Biochemist: The target is a DUF6883 domain-containing protein from Sphingosinicellaceae: MVPDAKVRDYLLNPDNLQNGGKAGLFASFGFAAAEWSVLAAALSRHVIDNEVVAETISAHGTKYVVRCNLMSPDGRNPCMTSVWIVDVGGSIYRLVTAF

The starting binder is a nanobody: QVQLVESGGGLVQAGDSLRLSCAASGRTSRYYGMGWFRQALGKEREFVAVIDWRDGSTYYTDSVKGRFTISRDNAKNTVYLQMNSLKPEDTAVYYCARSNLLALDQPGLADIYRYWGQGTQVTVSS

Here is the predicted structure of the unmutated complex.
Amino acid sequence: MVPDAKVRDYLLNPDNLQNGGKAGLFASFGFAAAEWSVLAAALSRHVIDNEVVAETISAHGTKYVVRCNLMSPDGRNPCMTSVWIVDVGGSIYRLVTAF
Amino acid sequence: QVQLVESGGGLVQAGDSLRLSCAASGRTSRYYGMGWFRQALGKEREFVAVIDWRDGSTYYTDSVKGRFTISRDNAKNTVYLQMNSLKPEDTAVYYCARSNLLALDQPGLADIYRYWGQGTQVTVSS
């Protein structure tokens, strides 16, 4: 599950000062803020198509780190990291961040 | 990359049992779902069973509950499907499948399975 707000308001929002330059990073590979659903779809495939390289268990849930290639509009398909969480008592993984 | 190799298929009579095996080899990462789909001639591939590698939970399609049992051997990276009380409608090519993460609300969706075996034929005659 990739939350709309995570993509639209955080990852691709150039005015969000807390995203550490992620909007510019994704834009450099052809992801446009106006077409945020393209990045959401790419991230949904990223977790299916790539390997889990780390997991962290905490009191709040389990985080999974996934790498590498993210399908990008410009075709370069960069090696990106996506982070996912399954909350305690939950059964569905959801996107935390990507970089 | 992961390679999946099925074995144990064959021709049997209705009421017989078979045990399918699927061994995972090659460069492996952590994986969270491994199991079986089947495809009968002229039909779409359908979910049979999966085991969640994190906690050992099992999931079955309704038509095989009580007859088929999925199990695993962690040391051999192998999943098994014990098929009892076989019926002609169980005739299909059986495919091993492995996901990178298992979505528990949709374990039967083929799209979440990244790796697939070449398949093994199971034929049940009346």

What is the site like?

Structural biologist: On the target, it spans helix residues R45 and V47 to D49, strand residues E51, V52, E55, T62, Y64, W84 and V86, and loop residues N50 and G90 to Y93. Both chains are numbered sequentially, with no antibody scheme. Every structure and change in binding here is a prediction rather than a measurement. The starting nanobody has no reliable pose on the target.

Biochemist: What does Q106N do in the nanobody's CDR3?

Structural biologist: It is predicted to be tolerated, scoring about level with the start, which stays the best design so far. Neither can be placed reliably enough to say what the amide touches.

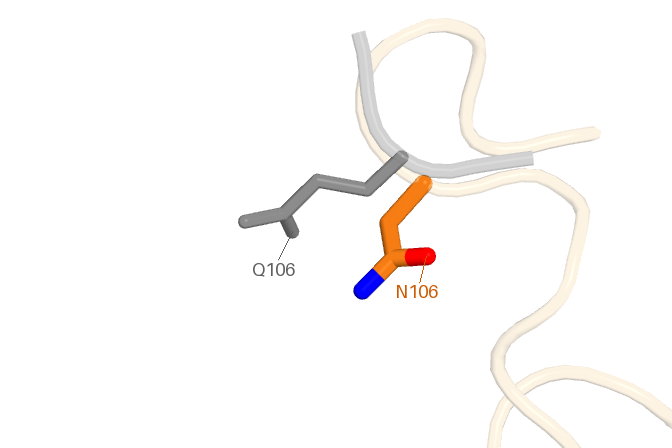
Q106N, with the old side chain gray and the new one orange; target residues, blue in the close-ups, are too distant to appear here. Throughout, dashed lines are the polar contacts of just the one model drawn; the text counts only contacts that most of the models share.

Biochemist: And Y32E, in CDR1?

Structural biologist: This mutant scores below the start. An acid replaces an aromatic ring, but there is no dependable pose to explain the drop.

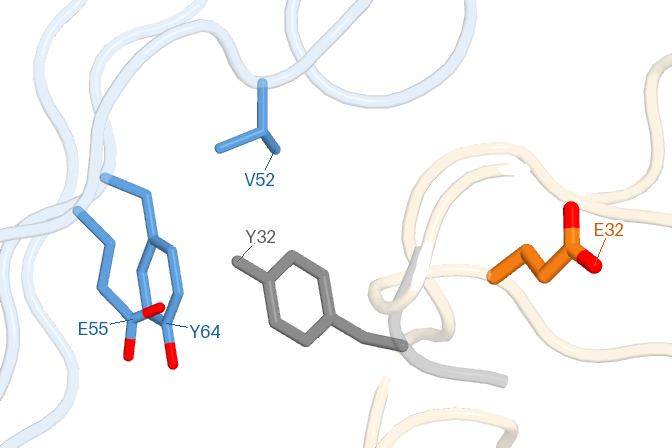
Y32E, with target V52, E55 and Y64.

Biochemist: What about L104E, in CDR3?

Structural biologist: Predicted binding is weaker than for the start. A hydrophobic side chain becomes charged, with its partners uncertain both before and after.

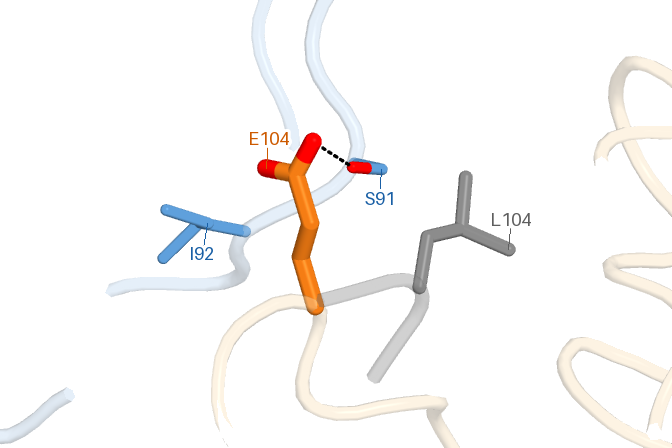
L104E, with target S91 and I92.

Biochemist: How does S29P/R54S/D111L fare, with a mutation in each CDR?

Structural biologist: It is predicted to be damaging. Proline restricts the CDR1 backbone and the other loops each lose a charge, but the pose remains unresolved and no single mutation can be blamed.

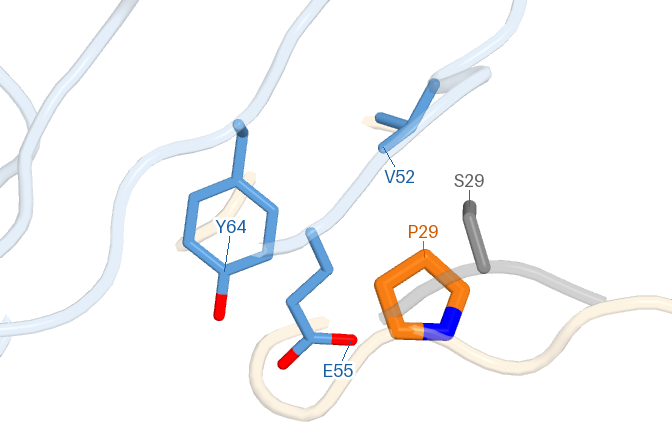
S29P, with target V52, E55 and Y64.

Biochemist: And R54T/L102M/L104A, across CDR2 and CDR3?

Structural biologist: Predicted affinity is lower, so the start remains the best design so far. A positive charge and some hydrophobic bulk disappear, again without trustworthy contacts to interpret.

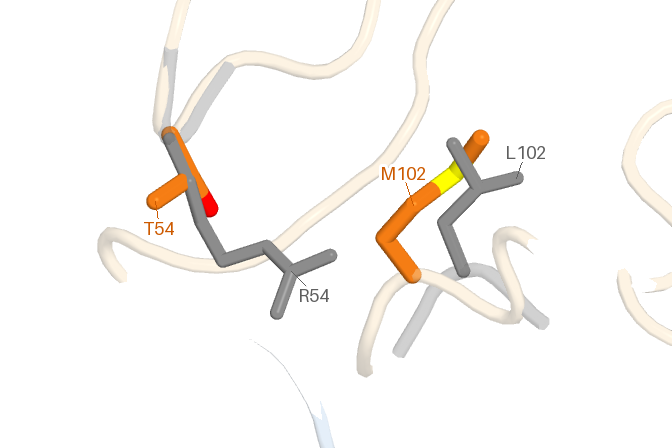
R54T and L102M, with no target residue near enough to show.

Biochemist: What happens with Y32S/G108Y/R114K, in CDR1 and CDR3?

Structural biologist: The combination is predicted to be advantageous and is carried forward. A defined pose emerges, in which binder K114 lies against target D49 and forms a salt bridge with it. Binder S32 and Y108 make no consistent target contact, though they might influence loop shape, so the credit belongs to the set.

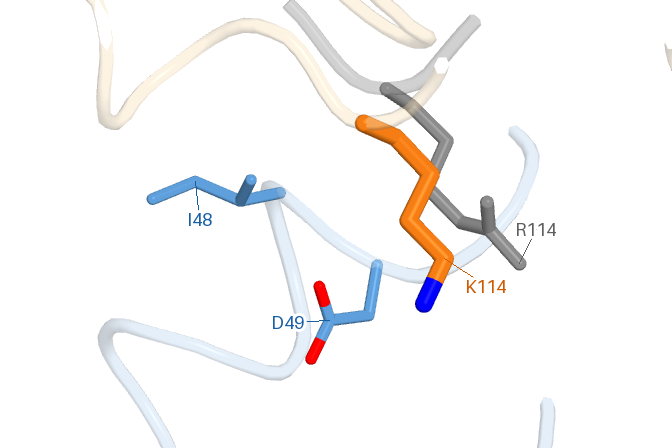
R114K, with target I48 and D49.

Biochemist: On that background, what does A103S do in CDR3?

Structural biologist: It scores above the best design so far and is kept. Serine, like alanine, only grazes target Y93. Elsewhere, binder R54 gains a hydrogen bond to that tyrosine and binder L104 settles against it, while binder D105 leaves target I92. The benefit may therefore be indirect.

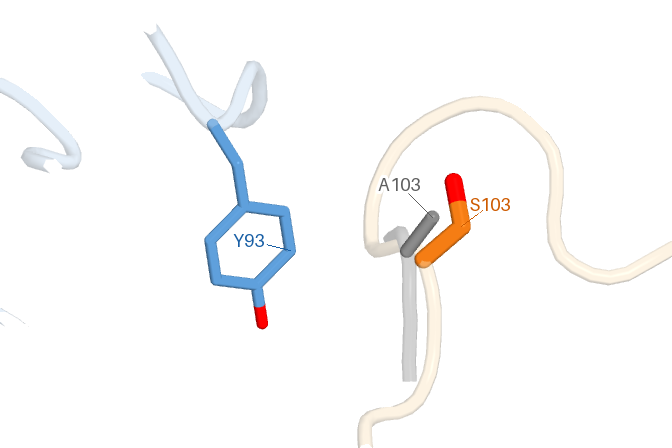
A103S, with target Y93.

Biochemist: What does L104E do in this setting?

Structural biologist: Predicted binding is far weaker, so leucine stays. It rests against target V86, S91 and Y93, whereas the glutamate mutant has no reliable pose. Burying a charge on that largely nonpolar patch is probably costly.

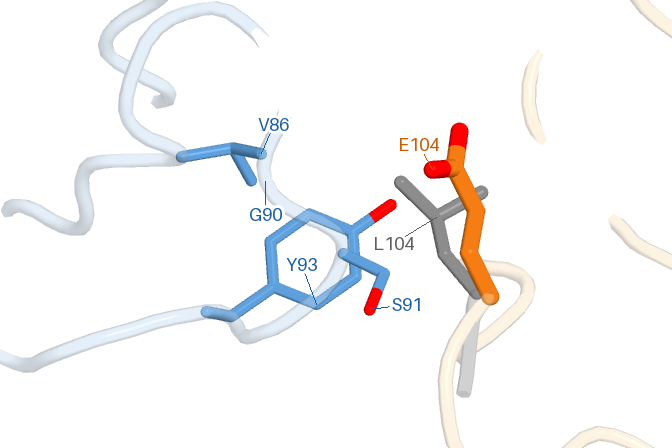
L104E, with target V86, G90, S91 and Y93.

Biochemist: And Y31H, in CDR1?

Structural biologist: It scores far below the best design so far. Tyrosine covers target V52, E55 and Y64; histidine retains only Y64, adding a hydrogen bond to it. CDR3 gains contacts with target Y64, S91 and Y93, but binder R54 and L102 lose hydrogen bonds to target Y93, and binder L104 leaves target V86. The smaller ring seems to fill this space poorly and disturb the wider interface.

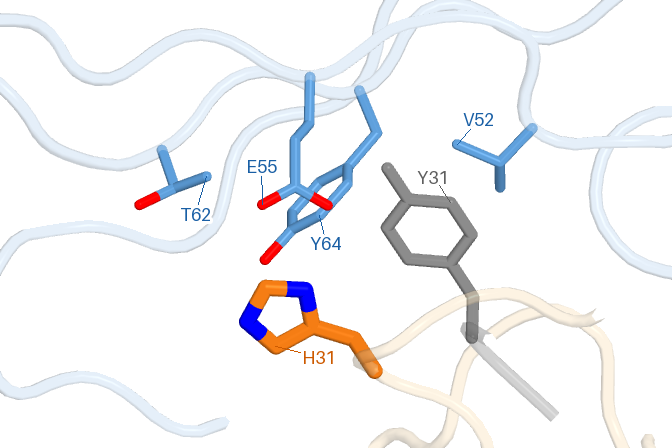
Y31H, with target V52, E55, T62 and Y64.

Biochemist: What comes of R27L/R54D/D105E, spread over all three CDRs?

Structural biologist: It is predicted to be severely damaging, and the pose becomes uncertain. Beforehand, binder R27 forms a salt bridge with target E51, binder R54 hydrogen-bonds to target Y64 and Y93, and binder D105 touches target S91. A more negative binder may suit this acid-bearing site badly, though the mutations are not separated.

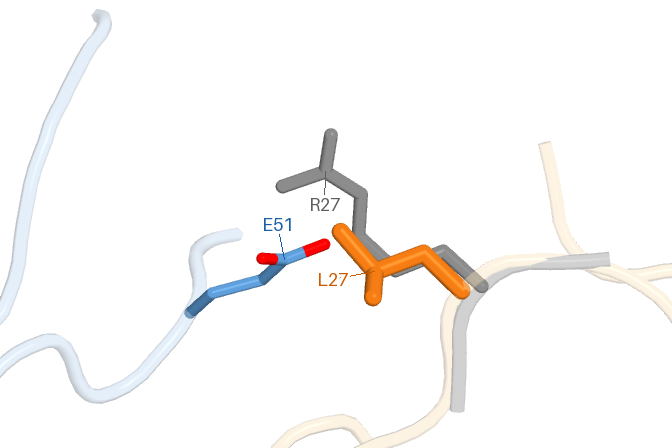
R27L, with target E51.

Biochemist: How about S29F/R30S/D52R, in CDR1 and CDR2?

Structural biologist: Predicted affinity is higher, making this the best design so far. The pose shifts, and two positions without steady contacts engage: binder F29 lies against target V52, E55 and Y64, while binder R52 hydrogen-bonds to the backbone of target G90 and S91. Binder S30 replaces arginine's salt bridge to target E55 with hydrogen bonds.

Binder Y31 moves from target V52 and E55 to T62 and V86, and its backbone bonds to target Y64, which loses its bond to binder R54. Phenylalanine plausibly covers the surface that tyrosine vacates, but no mutant isolates its contribution.

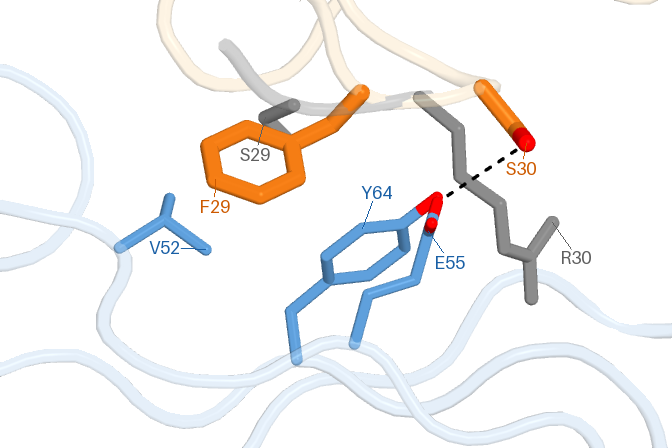
R30S and S29F, with target V52, E55 and Y64.

Biochemist: And F29M/S103Y/I112M, in CDR1 and CDR3?

Structural biologist: This mutant scores far below the best design so far and cannot be placed reliably. It removes the binder's F29 ring and alters I112, which contacts target I48. Binder S103 by now nestles against target I92 and Y93, bonding to the latter's backbone. Tyrosine may be too bulky there, though any of the three could be responsible.

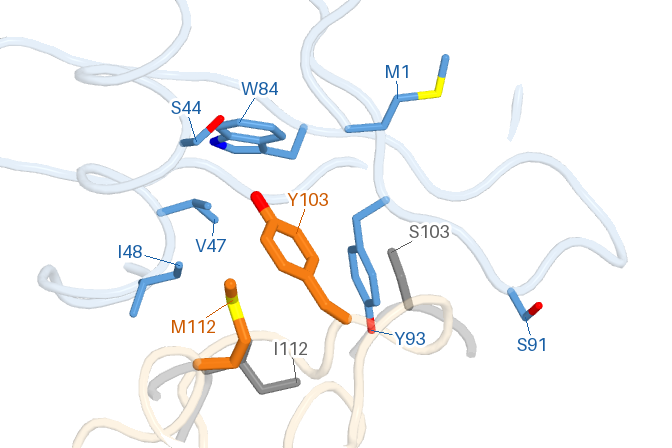
S103Y and I112M, with target residues including I48, W84, S91 and Y93.

Biochemist: What does L102I do in CDR3?

Structural biologist: Predicted binding is weaker, so leucine is retained. Both isomers merely brush target S91 and Y93, but binder L104 loses its packing against S91. Branching nearer the backbone may nudge the loop.

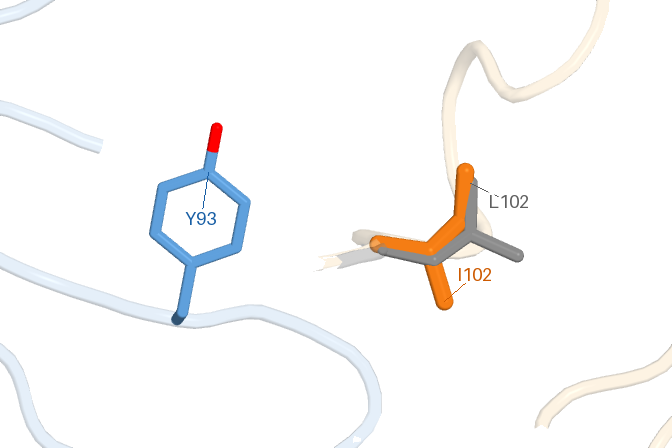
L102I, with target Y93.

Biochemist: What about S30D/N100D/L101D, in CDR1 and CDR3?

Structural biologist: Predicted affinity is much lower, and no clear pose remains. In the best design so far, binder S30 bonds to target E55, binder N100 bonds to the backbone of target V47, I48 and N50, and binder L101 sits among target V47, Y64, W84 and Y93. Aspartates could respectively repel an acid, remove a hydrogen-bond donor and bury a charge.

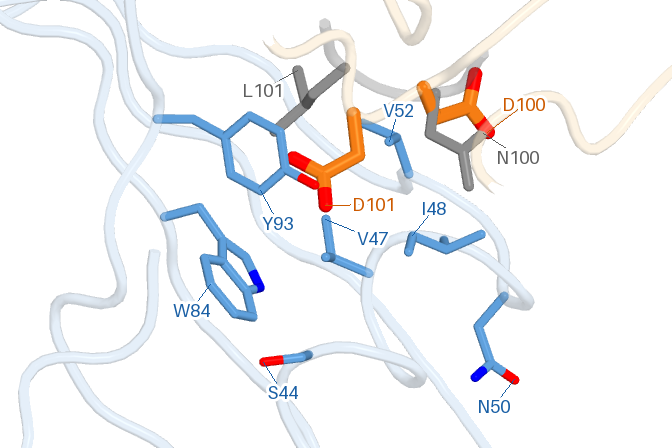
L101D and N100D, with target residues including V47, I48, N50, W84 and Y93.

Biochemist: How does Y31H fare with the present CDR1?

Structural biologist: Here it is predicted to be advantageous, and it is carried forward. Histidine preserves tyrosine's packing against target T62, Y64 and V86 and its backbone bond to Y64, while adding a side-chain bond to Y64. The earlier histidine mutant also bonds to that residue but sacrifices packing, so the difference probably lies in the shifted pose and new neighbours.

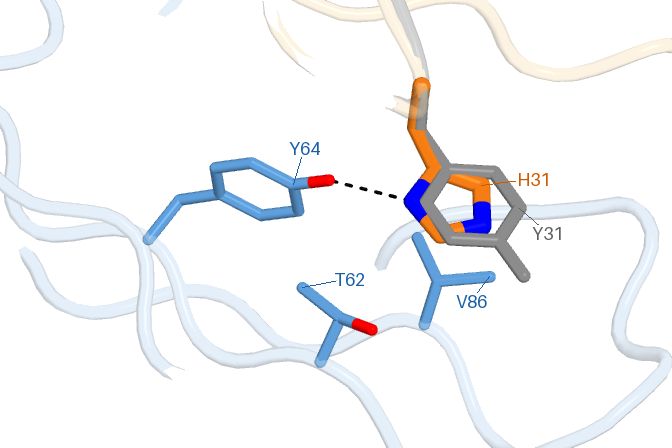
Y31H, with target T62, Y64 and V86.

Biochemist: And H31Y/N100P/S103A, in CDR1 and CDR3?

Structural biologist: It scores far below the best design so far and lacks a dependable pose. Two favorable mutations are reversed, and proline cannot reproduce the bonds from binder N100 to the target backbone. All three may contribute.

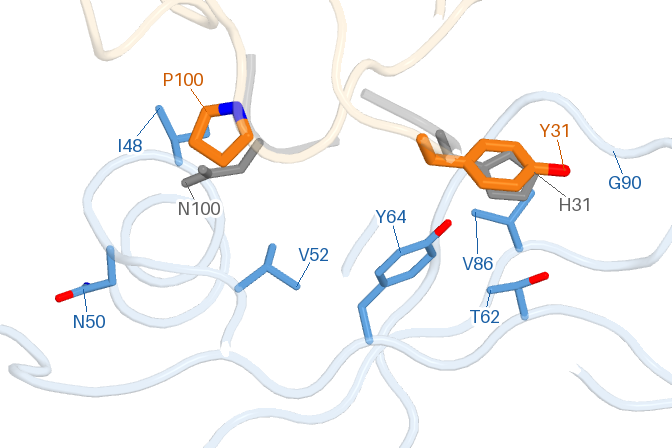
H31Y and N100P, with target residues including I48, N50, T62 and Y64.

Biochemist: What happens with Y115P, at the end of CDR3?

Structural biologist: It is predicted to be damaging, so tyrosine stays. The ring only skims target N50 and E51, and proline has no steady contact. Binder K114 gains a salt bridge to target D49, but binder D111 loses one to target R45, and binder R52 and N100 lose bonds to the backbone of target S91 and I48, respectively. This position may help support the loop's shape.

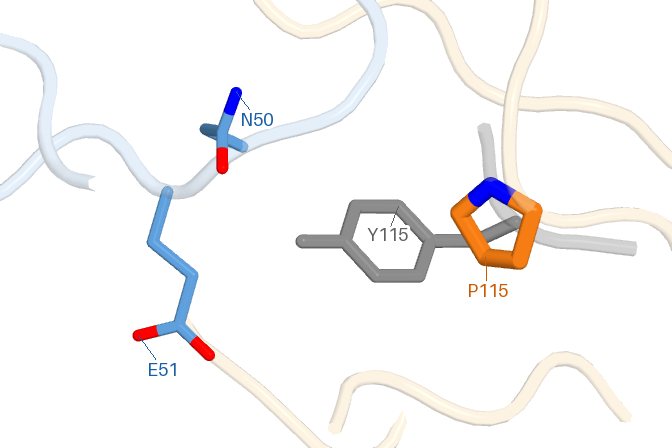
Y115P, with target N50 and E51.

Biochemist: How about R27F/L101I/D111I, in CDR1 and CDR3?

Structural biologist: Predicted binding is far weaker than for the best design so far, with no settled pose. The mutations remove the charges pairing binder R27 with target E55, its current partner, and binder D111 with target R45. They also reshape binder L101 within its hydrophobic cluster. The individual costs are unknown.

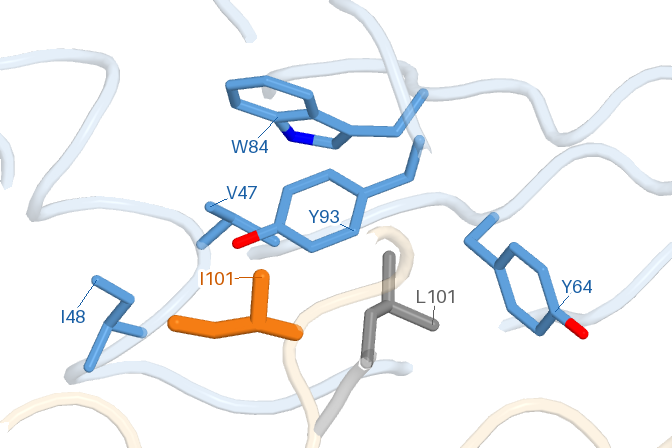
L101I, with target V47, I48, Y64, W84 and Y93.

Biochemist: And N100Y, in CDR3?

Structural biologist: Predicted affinity is much lower, so asparagine stays. Tyrosine keeps contact with target V52 and adds E51, but forfeits the hydrogen bonds to the backbone of target V47, I48 and N50. Extra packing apparently cannot replace a compact amide there.

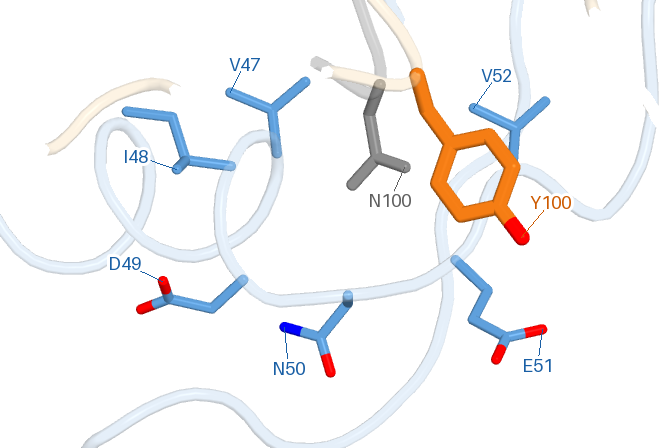
N100Y, with target V47 through V52.

Biochemist: Which design is best overall?

Structural biologist: The one carrying S29F/R30S/Y31H/Y32S/D52R/A103S/G108Y/R114K. It scores far above the start and has a confidently predicted interface: QVQLVESGGGLVQAGDSLRLSCAASGRTFSHSGMGWFRQALGKEREFVAVIRWRDGSTYYTDSVKGRFTISRDNAKNTVYLQMNSLKPEDTAVYYCARSNLLSLDQPYLADIYKYWGQGTQVTVSS

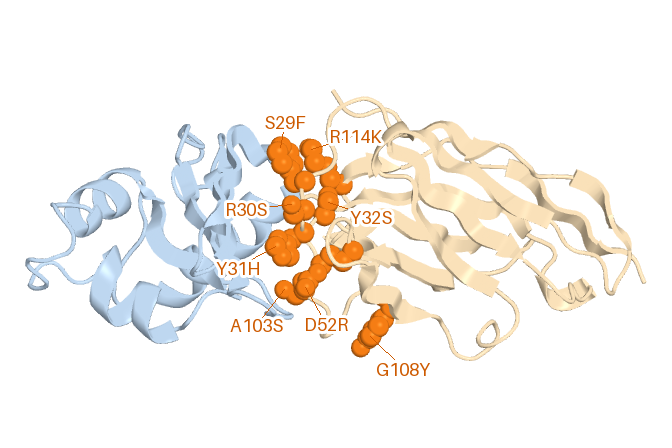
The final complex, with the target pale blue, the binder pale orange and side chains that differ from the start as orange spheres.

Biochemist: What does this target want from a binder?

Structural biologist: In CDR3, the predictions favor a compact amide at 100 to bond with the target backbone, leucine at 101 among target V47, Y64, W84 and Y93, a small hydroxyl at 103, and leucine at 104 beside target S91. Binder D111 and K114 complement target R45 and D49.

In CDR1, they favor arginine at 27 and serine at 30 facing target E55, and an aromatic ring at 29 over target V52 and Y64. Histidine at 31 is favored only in the setting where it keeps its packing. In CDR2, arginine at 52 reaches the backbone of target G90 and S91. Several of these preferences rest on grouped mutations; those at binder 31, 100, 103 and 104 have single-mutation support.

The predictions disfavor a bulky ring at binder 100, acids against the hydrophobic patches, and combinations that strip away salt bridges without replacing them. They also argue against isoleucine at binder 102 and proline at 115, even though those positions hardly meet the target.